# Side-chain swaps in a minibinder against a cold-shock protein

The target is the cold-shock protein from Auritidibacter.

Target sequence: MPTGKVKFYDAEKGFGFIRTDDGQDIHLPSSALPAEVNKVRAGTRVEFGLAESRRGPQALSVQFLEKTPSVVKNTRPHAHDMASVVDDLIRLLDHASTELRKGKYPSSHQAQRIAQVMRRVADDFDA

Starting minibinder: SDEMLRLMEEFLENMVRQMPGNIRFRRLLRMLRIMRRRVGDDPRLRKRLVDIIFDKLQEIYYDLADDQ

All structures and binding effects here are model predictions, and experiments might show something different.

## Hydrophobic positions on the binder's helices

Trial 1 makes the swap Y61H in helix 3 of the starting design, which has no reliable placement on the target and so no contacts to assign to Y61. The model predicts impaired binding. The variant cannot be placed reliably either, leaving no structural explanation. The starting sequence remains the working design.

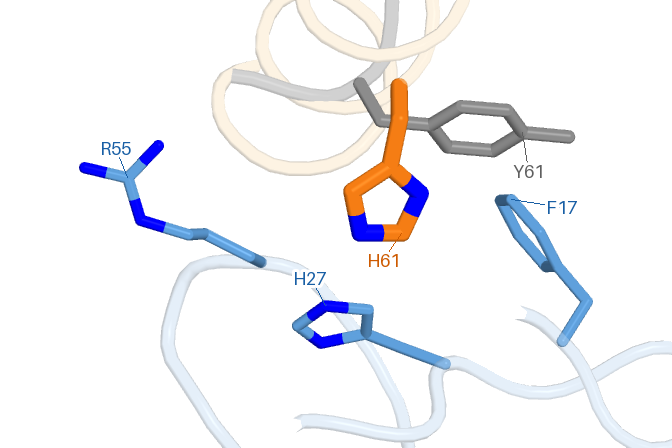
Y61H near target F17, H27 and R55, with the old binder laid onto the new pose (old side chain gray, new one orange, target residues blue). Dashes in these pictures mark polar contacts in a single prediction; the discussion ignores those that don't recur across predictions.

Trial 2 makes F11L in helix 1, where the phenylalanine likewise has no assignable partners. The binder with F11L is predicted to be a far stronger hit than the working design. It adopts a well-defined pose, with L11 nestled against target K7, F8, F17 and D25. Leucine probably fits this partly aromatic strand surface better than a rigid, bulkier ring, while still burying nonpolar area. F11L is carried forward.

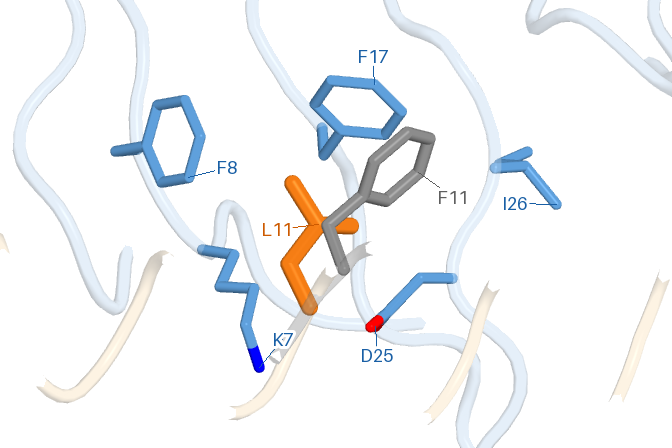
F11L among target K7, F8, F17, D25 and I26.

Trial 3 makes L7M, one helical turn away, where the leucine rests on target K7. Within the binder, this change decreases predicted affinity. The methionine reaches both K7 and F8 of the target, but binder M4 loses its own contact with F8. The longer side chain may simply compete with a neighbor for the same surface. The swap is dropped.

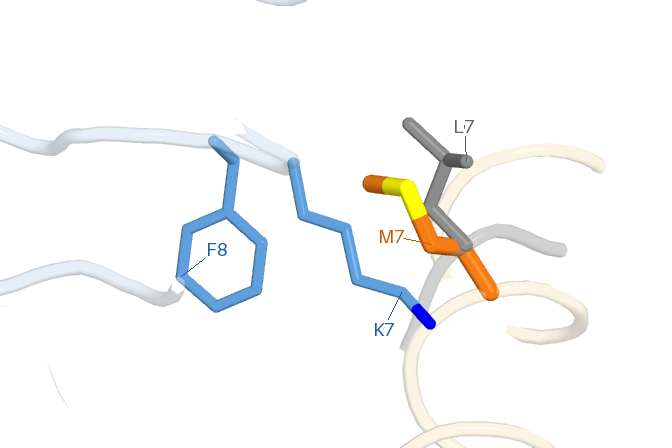
L7M beside target K7 and F8.

Trial 4 combines L11W and M19E. Binder L11 sits against target K7, F8, F17 and D25, while M19, in the loop after helix 1, touches target R55 and G56. Here the pair sharply lowers predicted binding, and the model no longer settles on a pose. Tryptophan may be too large for the site, as phenylalanine seemed to be, but the new charge at position 19 could also be responsible. Neither swap is kept.

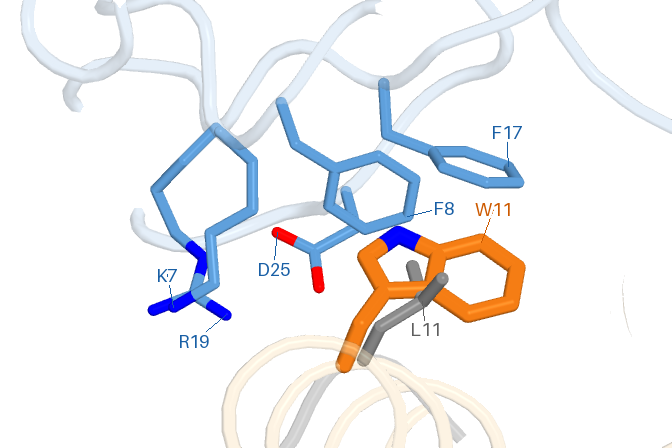
L11W among target K7, F8, F17, R19 and D25.

Trial 5 makes L7I, again replacing the leucine that lies on target K7. The model predicts essentially unaltered binding. Isoleucine touches target K7 and F8, while binder Y62 loses contact with target F15, so the gain and loss may offset each other. The working design stays as it is.

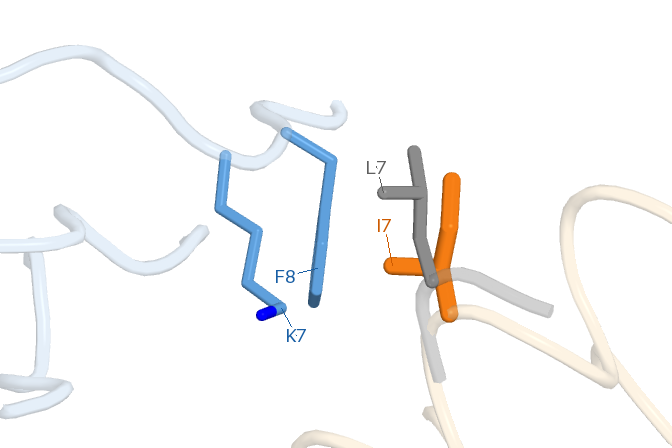
L7I beside target K7 and F8.

## Around the target's aromatic strand surface

Trial 6 combines Y62E and D67A. In binder helix 3, Y62 lies against target F15 and H27 and hydrogen-bonds to the latter, while D67, in the binder's tail, only grazes target R55. The binder with both swaps is predicted to be a weaker hit than the working design. Neither new residue holds a steady contact. Target R55 also changes partners, gaining binder L64 and A65 but losing M19 and a hydrogen bond to the I60 backbone. Loss of the tyrosine ring is a plausible cause, though this trial does not separate the swaps. Both are dropped.

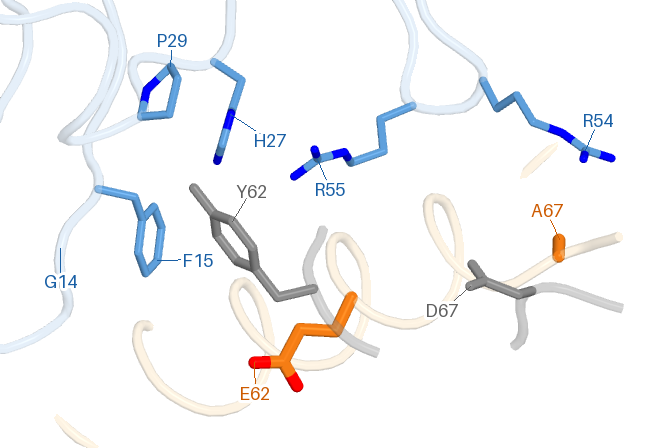
Y62E and D67A with target G14, F15, H27, P29, R54 and R55.

Trial 7 combines M15L in helix 1 with F54V in helix 3. Binder M15 touches target D25, and F54 spreads across target F8, D10, K13 and F15. Within the binder, these changes increase predicted affinity. L15 now meets target F17, and V54 keeps target K13 and F15. Binder Q58 gains a contact with target K13, while binder M4 and L11 lose theirs with F8. An aromatic ring probably suits a nonpolar residue at position 15 better than an aspartate does, and valine may let helix 3 settle more comfortably. The credit cannot be divided, and both swaps enter the working design.

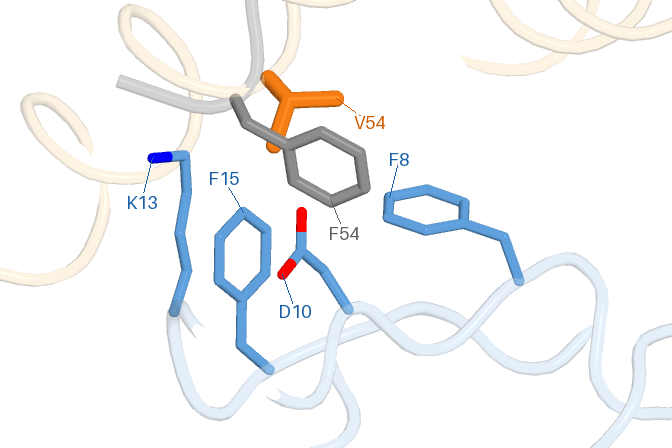
F54V among target F8, D10, K13 and F15.

## Helix 1 and the target surface from K7 to D25

Trial 8 makes L7V, shortening the side chain that leans on target K7. Here the swap raises predicted binding. Valine still touches K7, and binder L11 regains target F8. Methionine and isoleucine both reached F8 themselves without benefit, albeit in an earlier working design. Position 7 therefore seems best served by a compact residue that leaves that ring to its neighbors. L7V is carried forward.

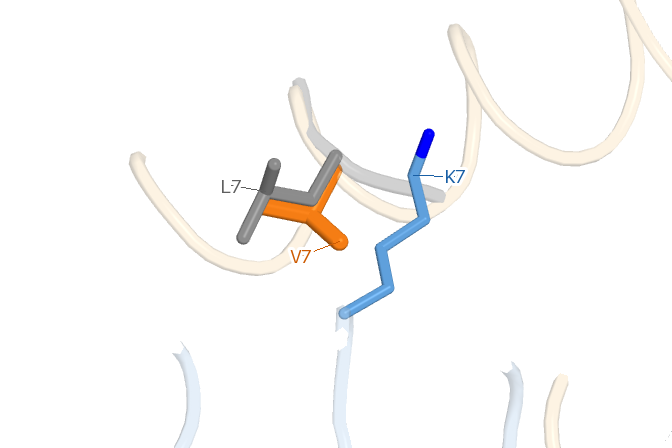
L7V beside target K7.

Trial 9 combines Q18I and M19A. Binder Q18 lies along target Q24 and hydrogen-bonds to the backbone of target D25, while binder M19 touches target R55. The model predicts severely impaired binding and finds no dependable pose. The isoleucine side chain cannot form glutamine's hydrogen bond, and alanine lacks methionine's reach, so either loss could contribute. The working design is unchanged.

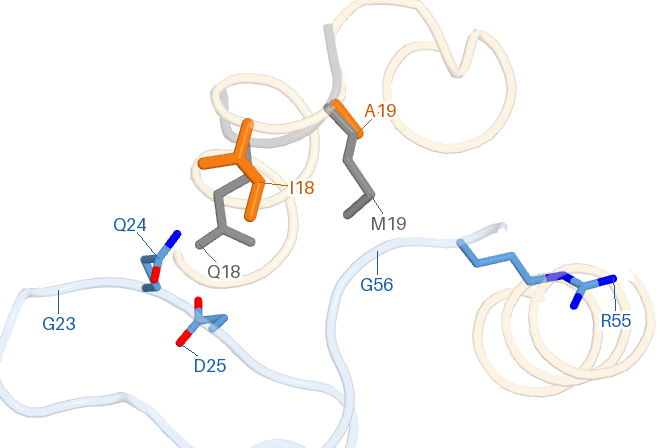
Q18I and M19A laid onto the earlier design's pose, with target G23, Q24, D25, R55 and G56.

Trial 10 makes L11K at the leucine surrounded by target K7, F8, F17 and D25. The binder with L11K is predicted to be a far weaker hit than the working design, and its placement becomes uncertain. Although lysine could in principle pair with target D25, it would probably have to bury its charge beside aromatic rings and another lysine. This site appears to need nonpolar character as well as moderate size. L11 is retained.

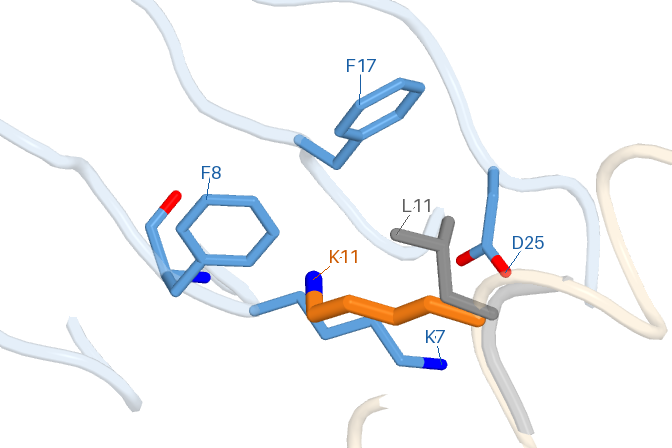
L11K laid onto the earlier design's pose, among target K7, F8, F17 and D25.

Trial 11 makes N14D in helix 1. The asparagine rests against target D25 and hydrogen-bonds both to that residue and to the backbone of target G23. Within the binder, this change greatly decreases predicted affinity. The aspartate still touches D25 and bonds to its backbone, but the G23 bond disappears and negative charges now sit close together. Since the shape hardly changes, the likely cause is the exchange of a hydrogen-bond donor for a repelling carboxylate. The swap is dropped.

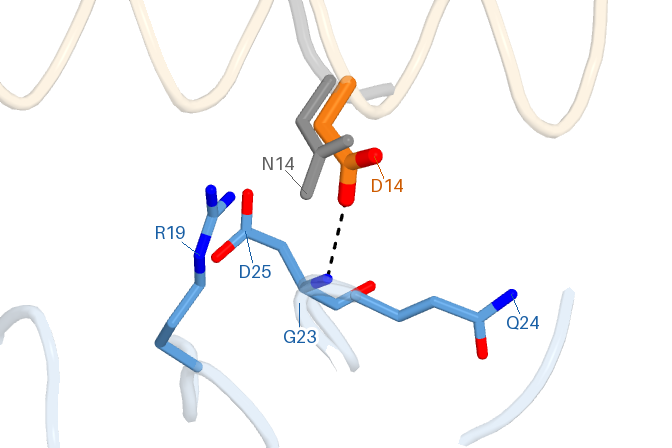
N14D near target R19, G23, Q24 and D25.

Trial 12 makes Q18R alone, replacing the glutamine that touches target Q24 and bonds to the D25 backbone. Here the swap sharply lowers predicted binding, and no clear pose emerges. Arginine might seem suited to an acidic neighborhood, but a hydrogen bond to backbone demands a particular distance and direction, which the shorter, neutral amide probably meets better. Q18 stays.

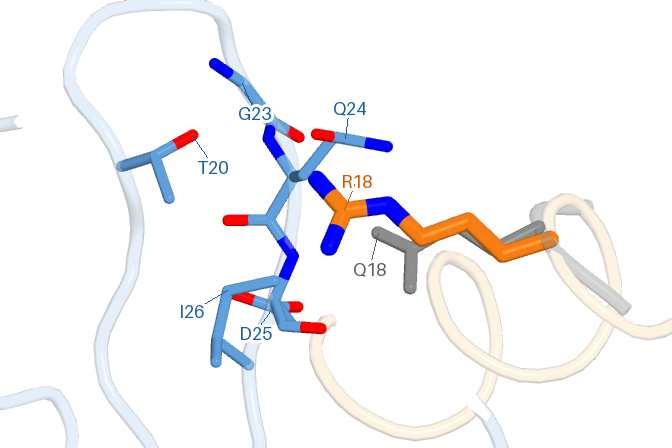
Q18R laid onto the earlier design's pose, with target T20, G23, Q24, D25 and I26.

## Helix 3 against target K13, F15 and R55

Trial 13 makes I60W at a residue that engages the target through its backbone, by a hydrogen bond to target R55. The model predicts severely impaired binding and cannot place the variant with confidence. The contacts do not explain this, since tryptophan has the same backbone. Its bulk may disturb the packing of the binder's own helices or crowd the target loop. The swap is not kept.

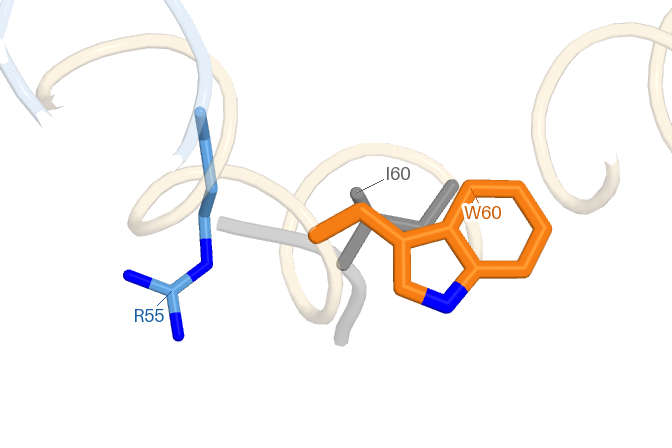
I60W laid onto the earlier design's pose, beside target R55.

Trial 14 makes D55N, where the binder's aspartate forms a salt bridge with target K13. The binder with D55N is predicted to be a far weaker hit than the working design, and it has no settled pose. Asparagine preserves the size but removes the charge, which suggests that attraction to the lysine helps hold helix 3 in place. D55 is retained.

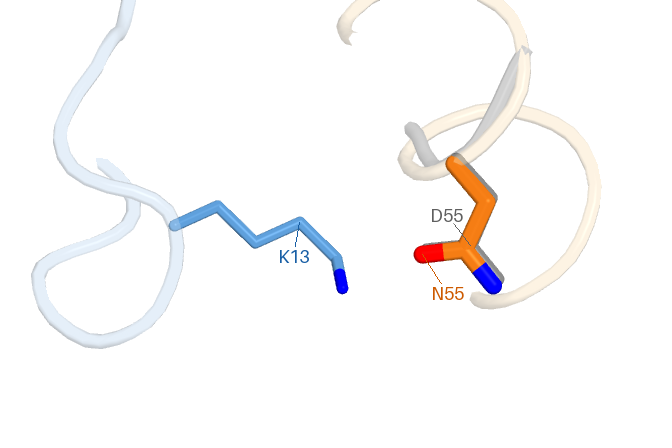
D55N laid onto the earlier design's pose, beside target K13.

Trial 15 makes Y62L at the tyrosine lying against target F15 and H27. Within the binder, this change decreases predicted affinity. The leucine finds no lasting contact with the target, as was true of glutamate at this position. Hydrophobicity alone thus appears insufficient, and the reach and flat face of the ring probably matter. The working design keeps Y62.

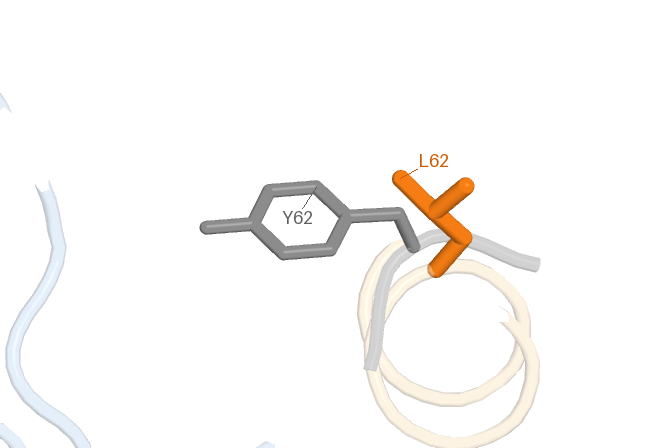
Y62L with the old binder laid onto the new pose and no target residue near enough to draw.

## Positions across helices 1 and 3

Trial 16 combines Q18I and Q58M. Binder Q18 contacts target Q24 and the D25 backbone, while Q58 in helix 3 lies against target K13 and F15. Here the pair sharply lowers predicted binding, leaving no reliable pose. Loss of the hydrogen bond at position 18 would fit the earlier replacements there, but the effect of Q58M alone is unknown. Both swaps are dropped.

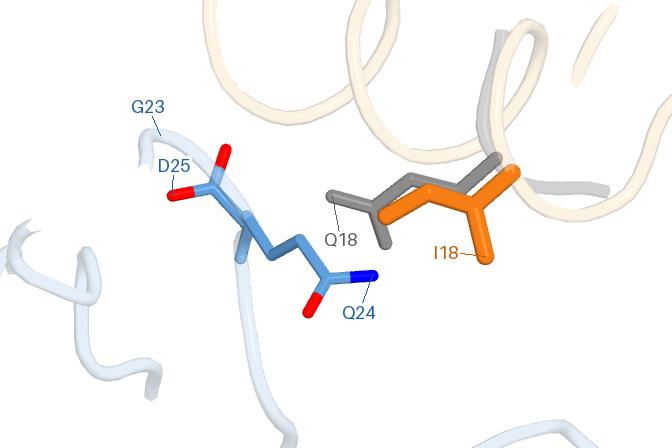
Q18I laid onto the earlier design's pose, with target G23, Q24 and D25.

Trial 17 combines L11M and Q58G, altering the leucine at target K7, F8, F17 and D25 and the glutamine at target K13 and F15. The model predicts severely impaired binding. The binder moves to a different pose, in which M11 meets target F15, F17 and H27, and G58 only brushes target K7 and F8. Flexible methionine may define the fit less well than leucine, and glycine both removes a contacting side chain and tends to destabilize helices. Either could drive the shift, and neither is kept.

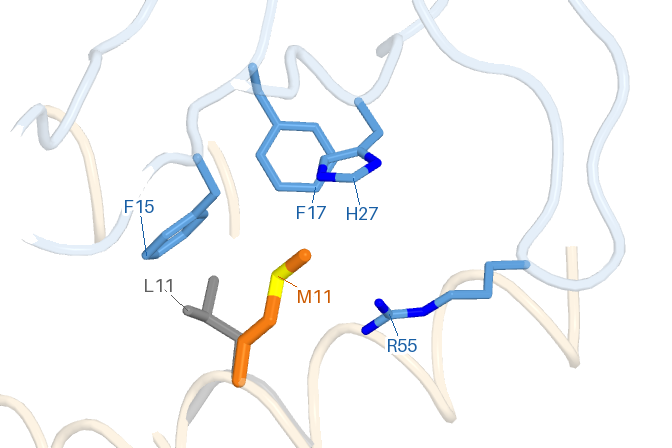
L11M with the old binder laid onto the new pose, near target F15, F17, H27 and R55.

Trial 18 combines Q18R and L57R. Binder Q18 touches target Q24 and bonds to the D25 backbone, and L57 in helix 3 rests on target F15. The binder with both arginines is predicted to be a far weaker hit than the working design, and its position on the target is unresolved. Q18R alone already causes a large predicted loss, so the trial says little about L57R, although a charge may be a poor substitute for leucine against that ring. Both swaps are dropped.

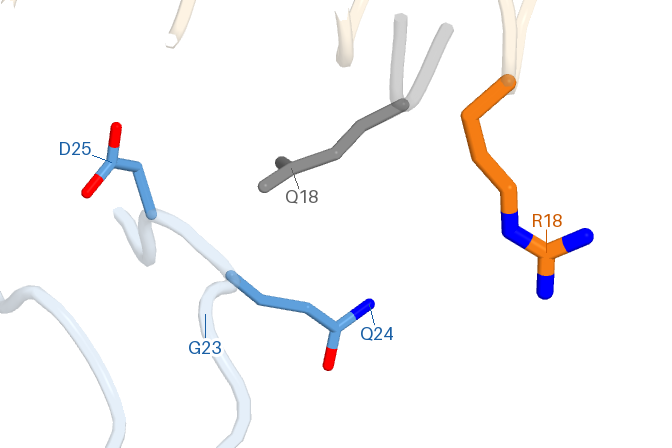
Q18R laid onto the earlier design's pose, with target G23, Q24 and D25.

## The interface as a whole

The best design overall is the working design from trial 8, which carries L7V, F11L, M15L and F54V. It is predicted to bind far better than the starting design, and its interface is modelled with confidence.

Final sequence: SDEMLRVMEELLENLVRQMPGNIRFRRLLRMLRIMRRRVGDDPRLRKRLVDIIVDKLQEIYYDLADDQ

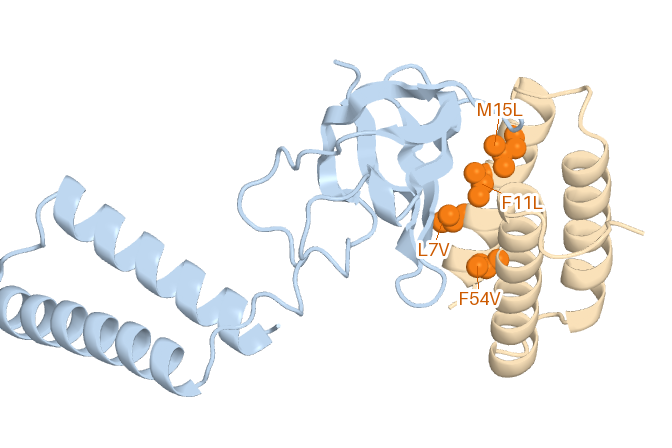
The whole final complex, with the target pale blue, the binder pale orange and the side chains that differ from the start as orange spheres.

The predictions favor a binder that covers the target's F8, F15 and F17 with modestly sized nonpolar side chains. Leucine at binder position 11 is the clearest case, faring far better than either phenylalanine or lysine. Valine is the best residue tried at position 7, and L15 and V54 are favored as a pair. At position 62, tyrosine reaches target F15 and H27 where leucine does not. Binder M8, L57, Q58 and Y61 also cover the aromatic surface, though their individual contributions are not established.

Around this surface, the predictions favor closely matched polar groups. Binder N14 and Q18 supply neutral amides for hydrogen bonds to the target's G23–D25 stretch, and binder D55 supplies a negative charge for target K13. Target R55 is met by binder M19, Y61 and the I60 backbone, and binder D63, which no trial varies, forms salt bridges with target R54 and R55.

The changes to avoid, by these predictions, are bulk or positive charge at binder position 11, methionine at 7, an acid at 14, arginine at 18, loss of the charge at 55, tryptophan at 60 and loss of the ring at 62. The choice between an amide and an acid follows the partner: the models favor the amide opposite target D25 and the acid opposite target K13.